# A nanobody against a nuclear transport factor 2 family protein

The target, a nuclear transport factor 2 family protein from Gammaproteobacteria: MNDSKKLEHFLHVQVEHWNKGDKEGFLGCYRDIAENGLDIEYVGYPKADPWVTLNAMWDQEREKIRIDILAAIVSGNEAACHHRNNRTTGEPATHTIELYKFENGHLSARYFIGR

The starting nanobody (VHH): QVQLAETGGGLVQPGGARTLSCAASESLLITADMGWYRQAPGKPRELVAEIDYNGRANYGDSLKGRFTISRDNAANTVNLQMNNLAPEDTALYYCNAEVILYLSLLEYWGQGTQVTVSS

The predicted pose of the binder on its target:
């Protein structure tokens, strides 16, 4: 599977695992694609350890958020996604724009969070 | 639960100066954009100044460099230095924090502190 196909597969499968409550599958998607490293950045904020970030995101947000993929566009080794983060508590949704680069087993993700 | 407490309001003469301070009750664990808004009687609430985690500041259009926002992340405070105050600056001044928590965006408001510039 070429990098574009791997990236496209990852973008959808990670959300599938999130929505069905499968933490090991969710983290596993990142482990599988990011064999040579993972970076996660909230744009404008200091980077943290990506695995600490993913675990904390799951532990603090998974039960109260369901994710809809509104758009996912892959071009070569890069992708842009628009997620709607629906809240099970009835509060207004938030939105994430995710920008991905994938090269030589390294995945870089940049997140913009908004209303 | 984060709570914001404003101090520094009161009565001031035209041309005077005031420093408003806002203290957060807890450390803001990820990062917060913090700022000041004001509401004068009969007017909508408006942005006075905001400052991101990295110290980048943005100001409301009409403030003409008279106001300066600063933050101390170690102290969990944000300050607003107001110079050359005029009666049109009379308003209730609110501290605001907007926090990104992974997939959530949380917003906190203080109760406000009144600044009154004598006419």
């Amino acid at each position: 599977m070429n990098d574009s196909k791997k990236l496209e597969h990852f973008l959808h499968v990670q959300v599938e695992h999130w929505n069905k409550g499968d933490k090991e599958g969710f983290l596993g998607c990142y482990r599988d694609i990011a064999e040579n490293g993972l970076d996660i950045e909230y744009v404008g904020y200091p980077k943290a350890d990506p695995w600490v970030t993913l675990n904390a995101m799951w532990d603090q947000e998974r039960e109260k958020i369901r994710i809809d993929i509104l758009a996912a566009i892959v071009s070569g080794n890069e992708a842009a996604c628009h997620h709607r983060n629906n809240r099970t508590t009835g509060e207004p949704a938030t939105h994430t724009i995710e920008l991905y680069k994938f090269e030589n087993g390294h995945l870089s993700a940049r997140y913009f969070i908004g209303r | 639960q984060v709570q914001l407490a404003e101090t520094g309001g009161g009565l001031v003469q035209p041309g005077g100066a005031r420093t408003l301070s806002c203290a957060a009750s807890e450390s803001l664990l990820i990062t917060a954009d913090m700022g000041w808004y004001r509401q004068a009687p009969g007017k909508p609430r408006e942005l006075v100044a905001e400052i991101d985690y990295n110290g980048r500041a943005n100001y409301g259009d009409s403030l003409k460099g008279r106001f300066t926002i600063s933050r101390d992340n170690a102290a969990n405070t944000v300050n607003l230095q107001m110079n050359n105050l005029a009666p049109e600056d009379t308003a209730l001044y609110y501290c605001n924090a907007e926090v990104i928590l992974y997939l959530s965006l949380l917003e906190y408001w203080g109760q406000g502190t009144q600044v009154t510039v004598s006419s």

The binder's CDR3 loop lay between the target's helices, around W18, M57 and E61, and strands bearing Y42, I65, T94 and I113. CDR1 and CDR2 met a target loop at Y45. Numbering is sequential along each chain, not by an antibody scheme.

No binder here was made or assayed, and all structures and binding effects are predictions. Each candidate was built on and compared with the baseline, the best design up to that point.

## CDR3 between the helices and strands

L103A shortened a binder leucine that touched target W18, M57, E61 and I65 and made backbone hydrogen bonds to E61 and T94. The predicted verdict was essentially unchanged binding. Alanine still touched I65, and its backbone bonded to target E61 and R87. The binder shifted, and new CDR1 contacts with target Y45, A48 and V52 may have offset the losses.

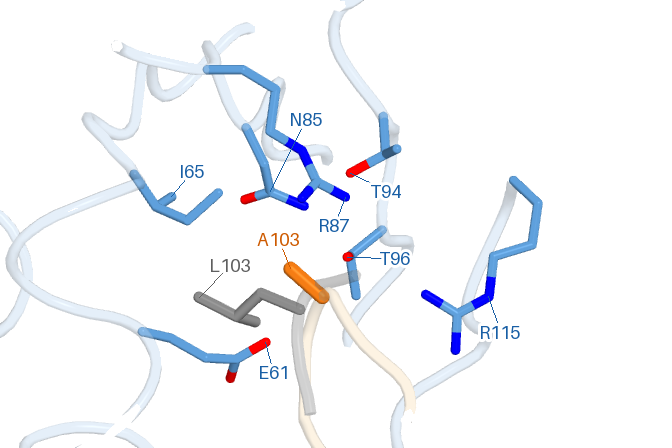
L103A near target E61, I65 and R87, with the old side chain in gray, the new one in orange and target residues in blue. Throughout, dashed lines are the polar contacts of just the one model drawn; some don't hold up in repeat predictions, and the text doesn't count them.

I100Y+Y102F changed two binder residues. I100 had rested against target Y42, Y45 and I113, while Y102 lay along T53, A56, M57, Q60 and E61, its backbone bonded to Y42. The pair left a far weaker predicted binder, with no reliable placement on the target. Crowding at position 100 was plausible, but this candidate alone could not separate the mutations.

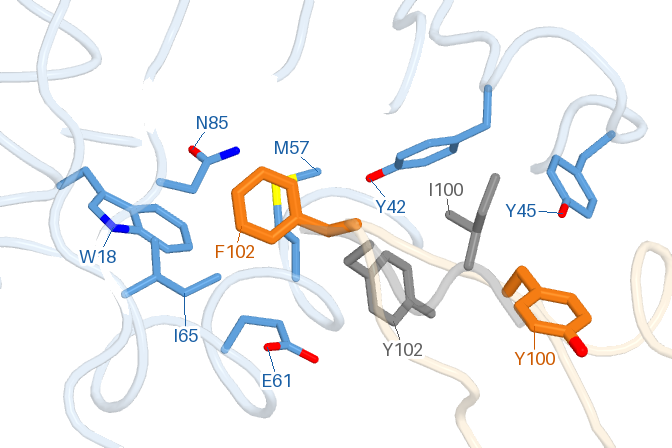
I100Y+Y102F with target Y42, Y45, M57 and E61.

E98D shortened the binder glutamate that formed a salt bridge with target R115. Once it was in the sequence, computed affinity was about the same. Aspartate made no lasting contact, suggesting that the bridge contributed little here.

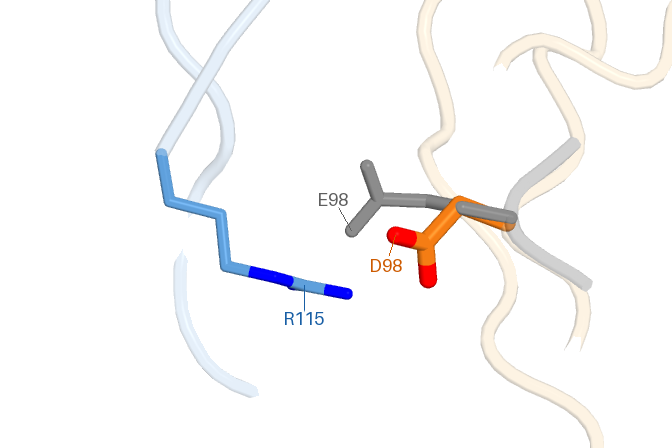
E98D beside target R115.

L103F put an aromatic ring in place of the binder leucine next to target W18, M57 and I65. This variant's modelled binding roughly paralleled the baseline. Phenylalanine kept those neighbours and reached N85, while binder S104 lost its hydrogen bonds to target E61. The pocket apparently tolerated a larger nonpolar group without rewarding it.

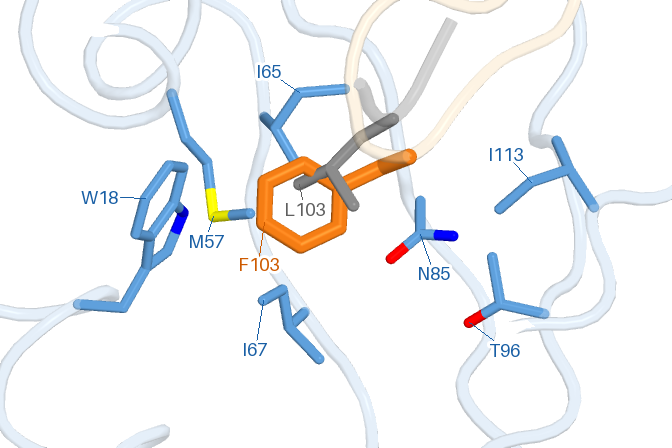
L103F among target W18, M57, I65 and N85.

L103Y replaced the same leucine, among the same neighbours, with tyrosine. The predicted verdict was reduced binding. The ring touched target W18, M57, I67 and Y111, the backbone bonded to N85, and binder S104 again let go of E61. Since phenylalanine had been tolerated, the likely cost was burying a hydroxyl.

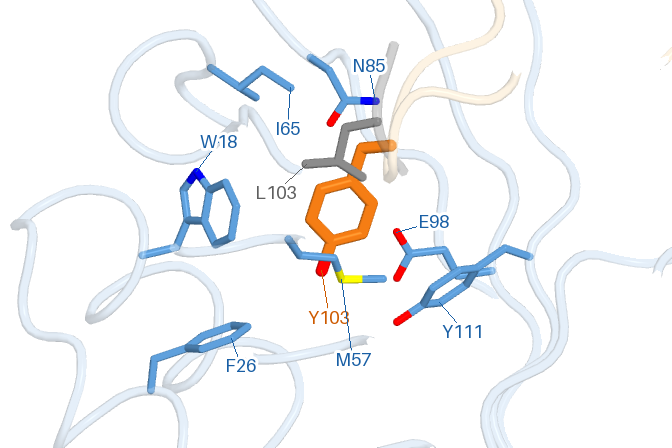
L103Y near target W18, M57 and Y111.

Y102E exchanged the binder ring lying along target T53 to E61 for a carboxylate. It left the nanobody a much weaker binder in the prediction, and no dependable complex emerged. Glutamate probably could not cover A56 and M57 as a ring did, and its charge may have repelled target E61.

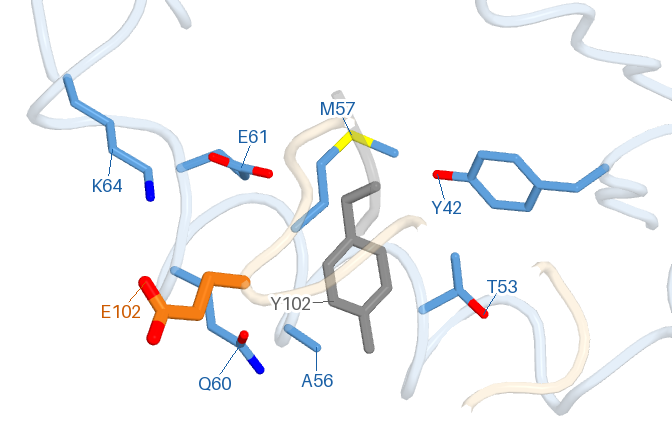
Y102E, laid onto the earlier design's pose, with target A56, M57, Q60 and E61.

L105F enlarged the binder leucine resting against target G114 and R115. With it in place, expected affinity was lower. Phenylalanine also reached I113, but binder I100 lost touch with target Y42, so the ring may have disturbed the fit of the neighbouring residues.

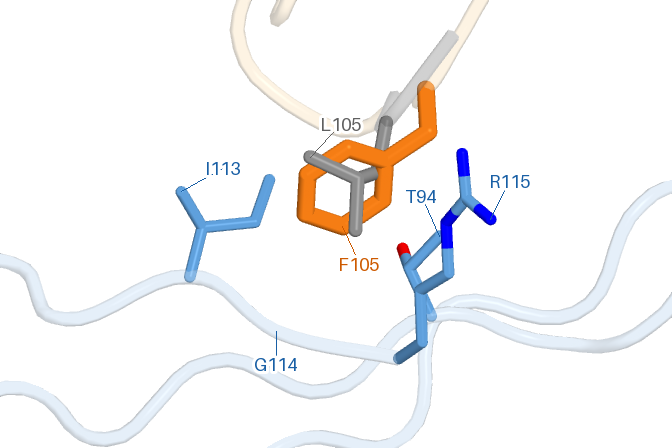
L105F beside target I113, G114 and R115.

I100Y+S104T altered the binder isoleucine against target Y42, Y45 and I113, and the serine that hydrogen-bonded to E61 and R87. The variant's predicted binding fell far below the baseline, and its position was uncertain. Both candidates containing I100Y had now fared badly, although threonine's added methyl could also have interfered.

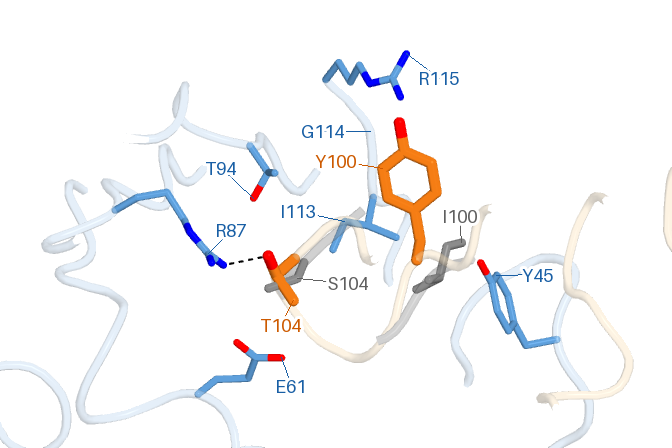
I100Y+S104T with target Y45, E61, R87 and I113.

I100G+Y102L removed the binder side chain touching target Y42, Y45 and I113, and replaced the ring over A56 and M57 with leucine. The computed verdict was greatly reduced binding, with no settled arrangement. Lost nonpolar surface and the flexibility of glycine were both possible causes.

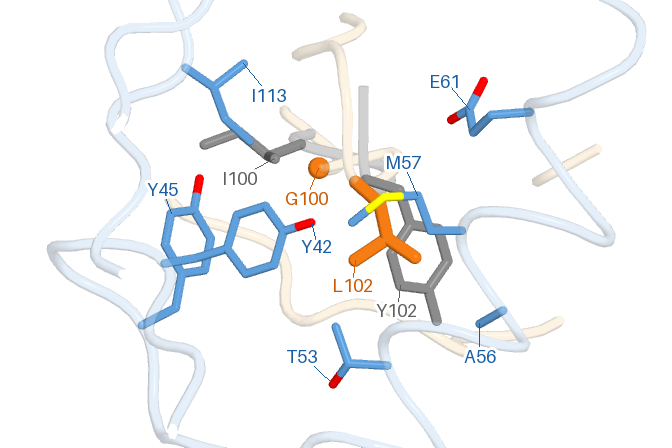
I100G+Y102L with target Y42, Y45, M57 and I113.

L103T placed a small polar residue where the binder's leucine met target W18, M57 and I65. It left a far weaker predicted binder that could not be placed with confidence. Alanine had been tolerated, so the trouble probably lay in threonine's hydroxyl or its branching near the backbone, rather than in its size.

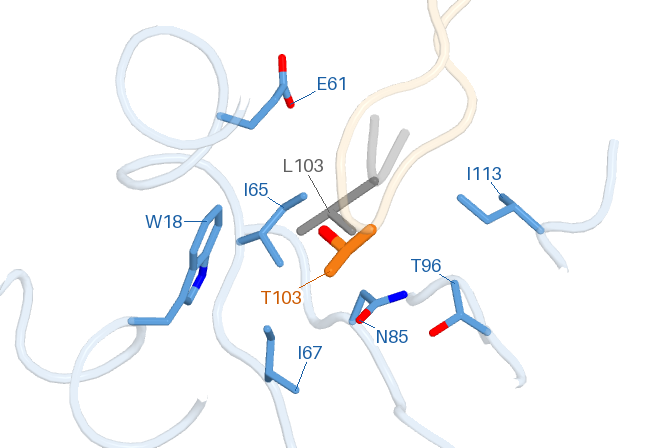
L103T near target W18, I65 and T96.

Y102F, on its own, removed the hydroxyl from the binder ring along target T53, A56, M57, Q60 and E61. Once it was in the sequence, predicted affinity was higher, and this candidate became the baseline. Phenylalanine kept all those contacts and the backbone bond to Y42, while binder I30 replaced T31 against target Y45. The hydroxyl had shown no bonding partner on the target, so removing it may have eased burial of the ring. The result also pointed to I100Y as the liability in I100Y+Y102F.

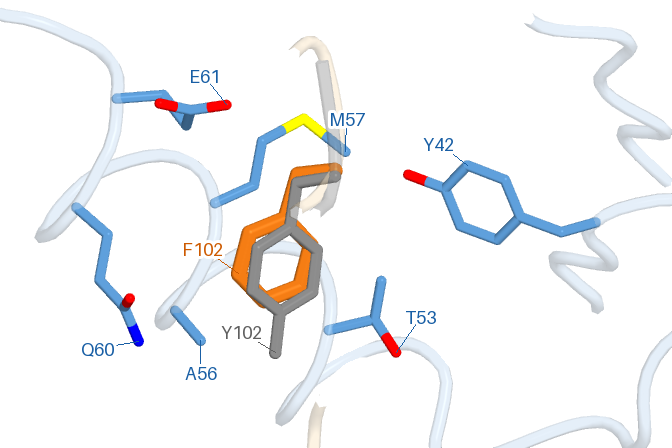
Y102F with target Y42, A56, M57, Q60 and E61.

## CDR2 at the target's Y45 loop

Y53M substituted a flexible chain for the binder ring stacked against target Y45 and P46. The variant's modelled binding greatly underperformed the baseline. Methionine touched only Y45, and binder I100 lost its own contact with that residue. The tyrosine may have helped seat both CDR2 and CDR3.

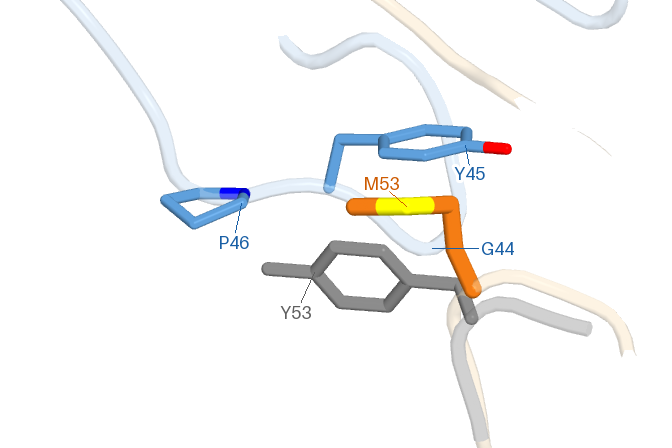
Y53M beside target G44, Y45 and P46.

## CDR3 from positions 102 to 105

F102L+L105A shrank the binder ring over target A56 and M57 and the leucine that now touched I113, G114 and R115. The predicted verdict was sharply reduced binding, without a credible bound structure. Both mutations removed nonpolar surface, and their effects could not be separated.

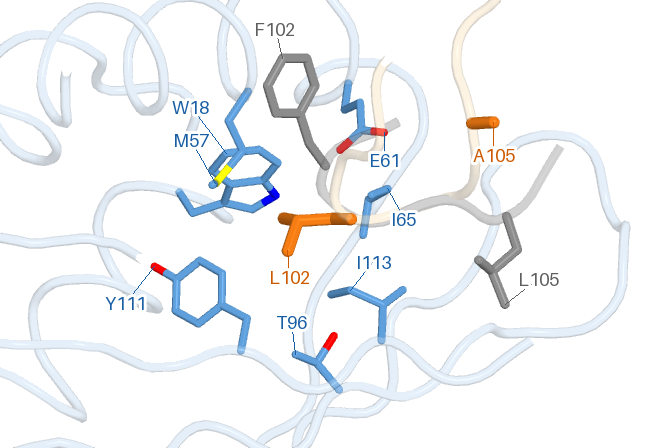
F102L+L105A with target W18, M57, E61 and I113.

L103N introduced an amide where the binder's leucine touched target W18, M57, I65 and N85. It left the design a much weaker binder by computation. Asparagine instead met target T96 and Y111 and hydrogen-bonded to the target's E98, while binder F102 lost T53, A56 and Q60. In finding a polar partner, the amide apparently drew the loop out of position.

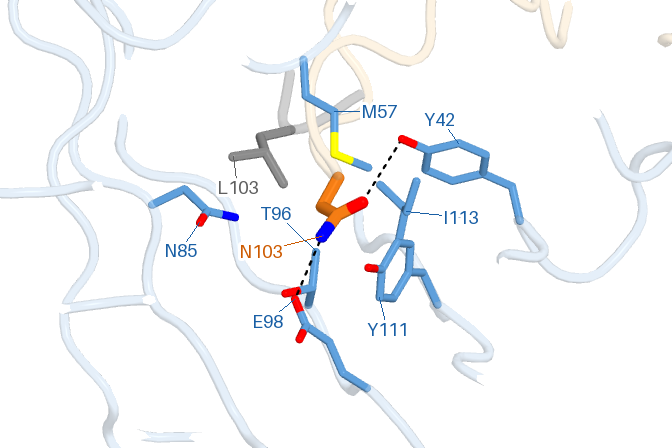
L103N near target T96, E98 and Y111.

L105Y put tyrosine in place of the binder leucine against target I113, G114 and R115. With this mutation, expected affinity was far lower, and the binding geometry was unresolved. Together with L105F, this suggested that an aromatic ring fitted poorly here.

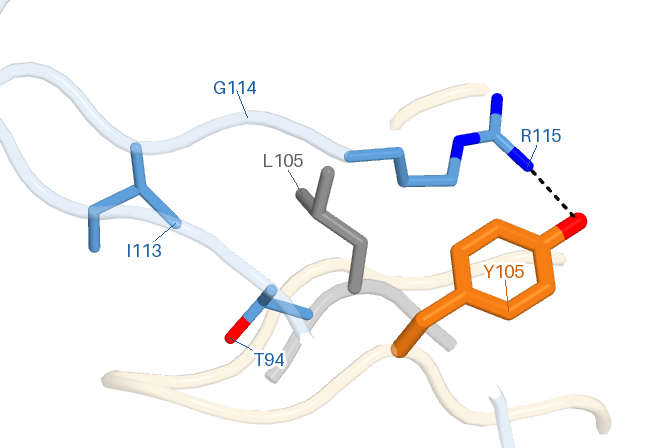
L105Y beside target I113, G114 and R115.

## CDR1 and the contacts with R115 and Y45

L28D gave a negative charge to a binder position with no persistent target contact. The variant's predicted binding outperformed the baseline, and it was carried forward alongside Y102F. Aspartate made no steady contact either, but CDR3 adjusted: the backbones of binder L103 and L105 bonded to target N85 and T94, respectively, while L103 gave up its bond to E61. The effect seemed indirect, and the contacts did not reveal its cause.

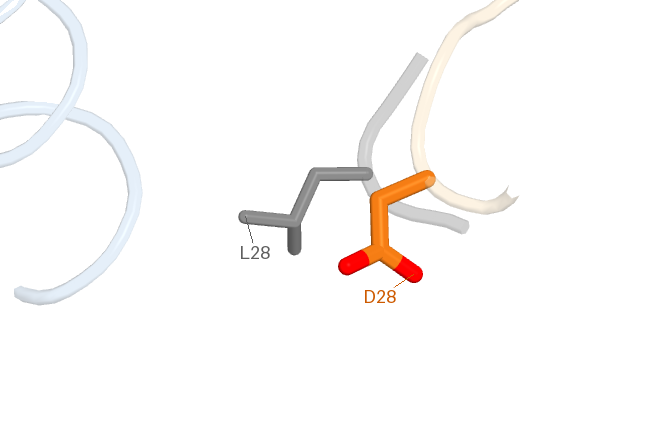
L28D, with no target residue close enough to be drawn.

L29G+E98D removed a binder side chain that had no steady target contact and shortened the glutamate paired with target R115. The computed verdict was improved binding, and both mutations joined the baseline. This time D98 held the salt bridge. Binder D28 gained a hydrogen bond to target Q60, and binder A32 reached Y45. Glycine may have let CDR1 settle closer. E98D had been neutral on an earlier baseline, but L29G was never tried alone, so the credit stayed with the pair.

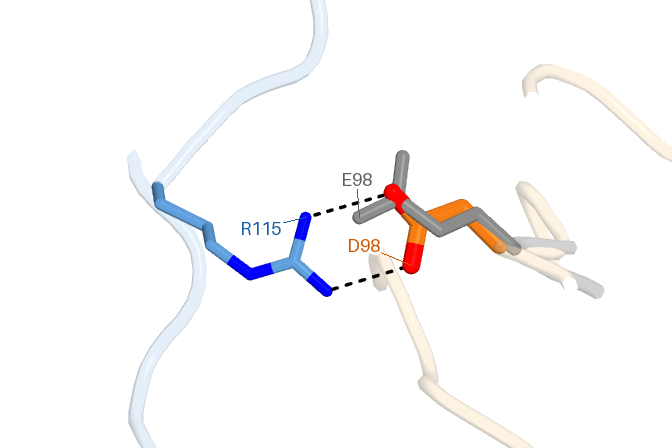
E98D, from the L29G+E98D candidate, beside target R115.

Y53D replaced the binder ring against target Y45 and P46 with a short acidic side chain. It left a weaker predicted binder. Aspartate touched and hydrogen-bonded to Y45 but missed P46, and binder A32 lost its contact with Y45. As with methionine, the replacement probably lacked the broad, flat face that suited this loop.

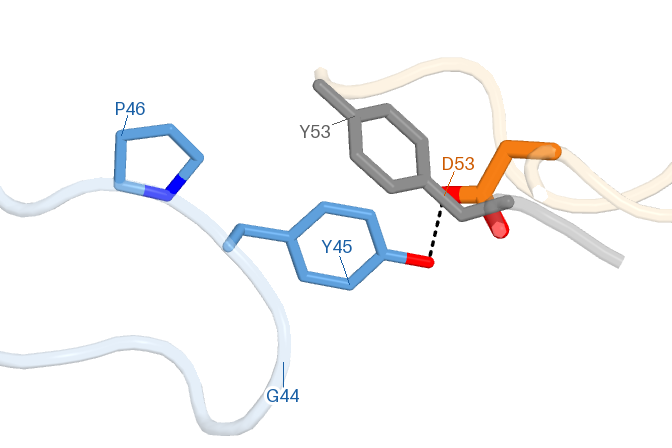
Y53D beside target G44, Y45 and P46.

## The interface as a whole

The best design carried L28D+L29G+E98D+Y102F. It was predicted to bind far better than the starting nanobody, through a confidently modelled interface.

Its sequence: QVQLAETGGGLVQPGGARTLSCAASESDGITADMGWYRQAPGKPRELVAEIDYNGRANYGDSLKGRFTISRDNAANTVNLQMNNLAPEDTALYYCNADVILFLSLLEYWGQGTQVTVSS

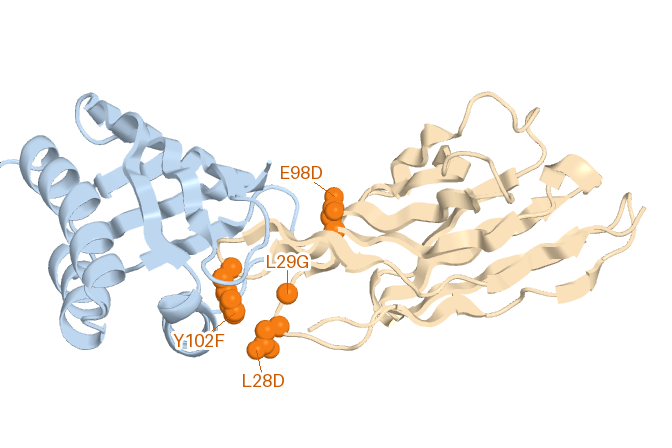
The whole final complex, with the target in pale blue, the binder in pale orange and the side chains that differ from the start as orange spheres.

The predictions favored a largely nonpolar CDR3 anchored by backbone hydrogen bonds to target Y42, N85 and T94. Binder position 102 did best with phenylalanine over target A56 and M57, and poorly with glutamate. Position 103, against target W18 and M57, accepted nonpolar side chains from alanine to phenylalanine, but disfavored tyrosine, threonine and asparagine. At 105, leucine suited target G114 and R115 better than either aromatic tried. Binder I100 and S104 were best retained, although they had been changed only in combinations.

Around this core, the predictions favored binder Y53 against target Y45 and P46, and D28 near target Q60, with G29 and D98 adopted together. The changes to avoid were polar groups in the pocket at 103, added bulk at 105 and probably 100, and loss of the rings at 53 and 102.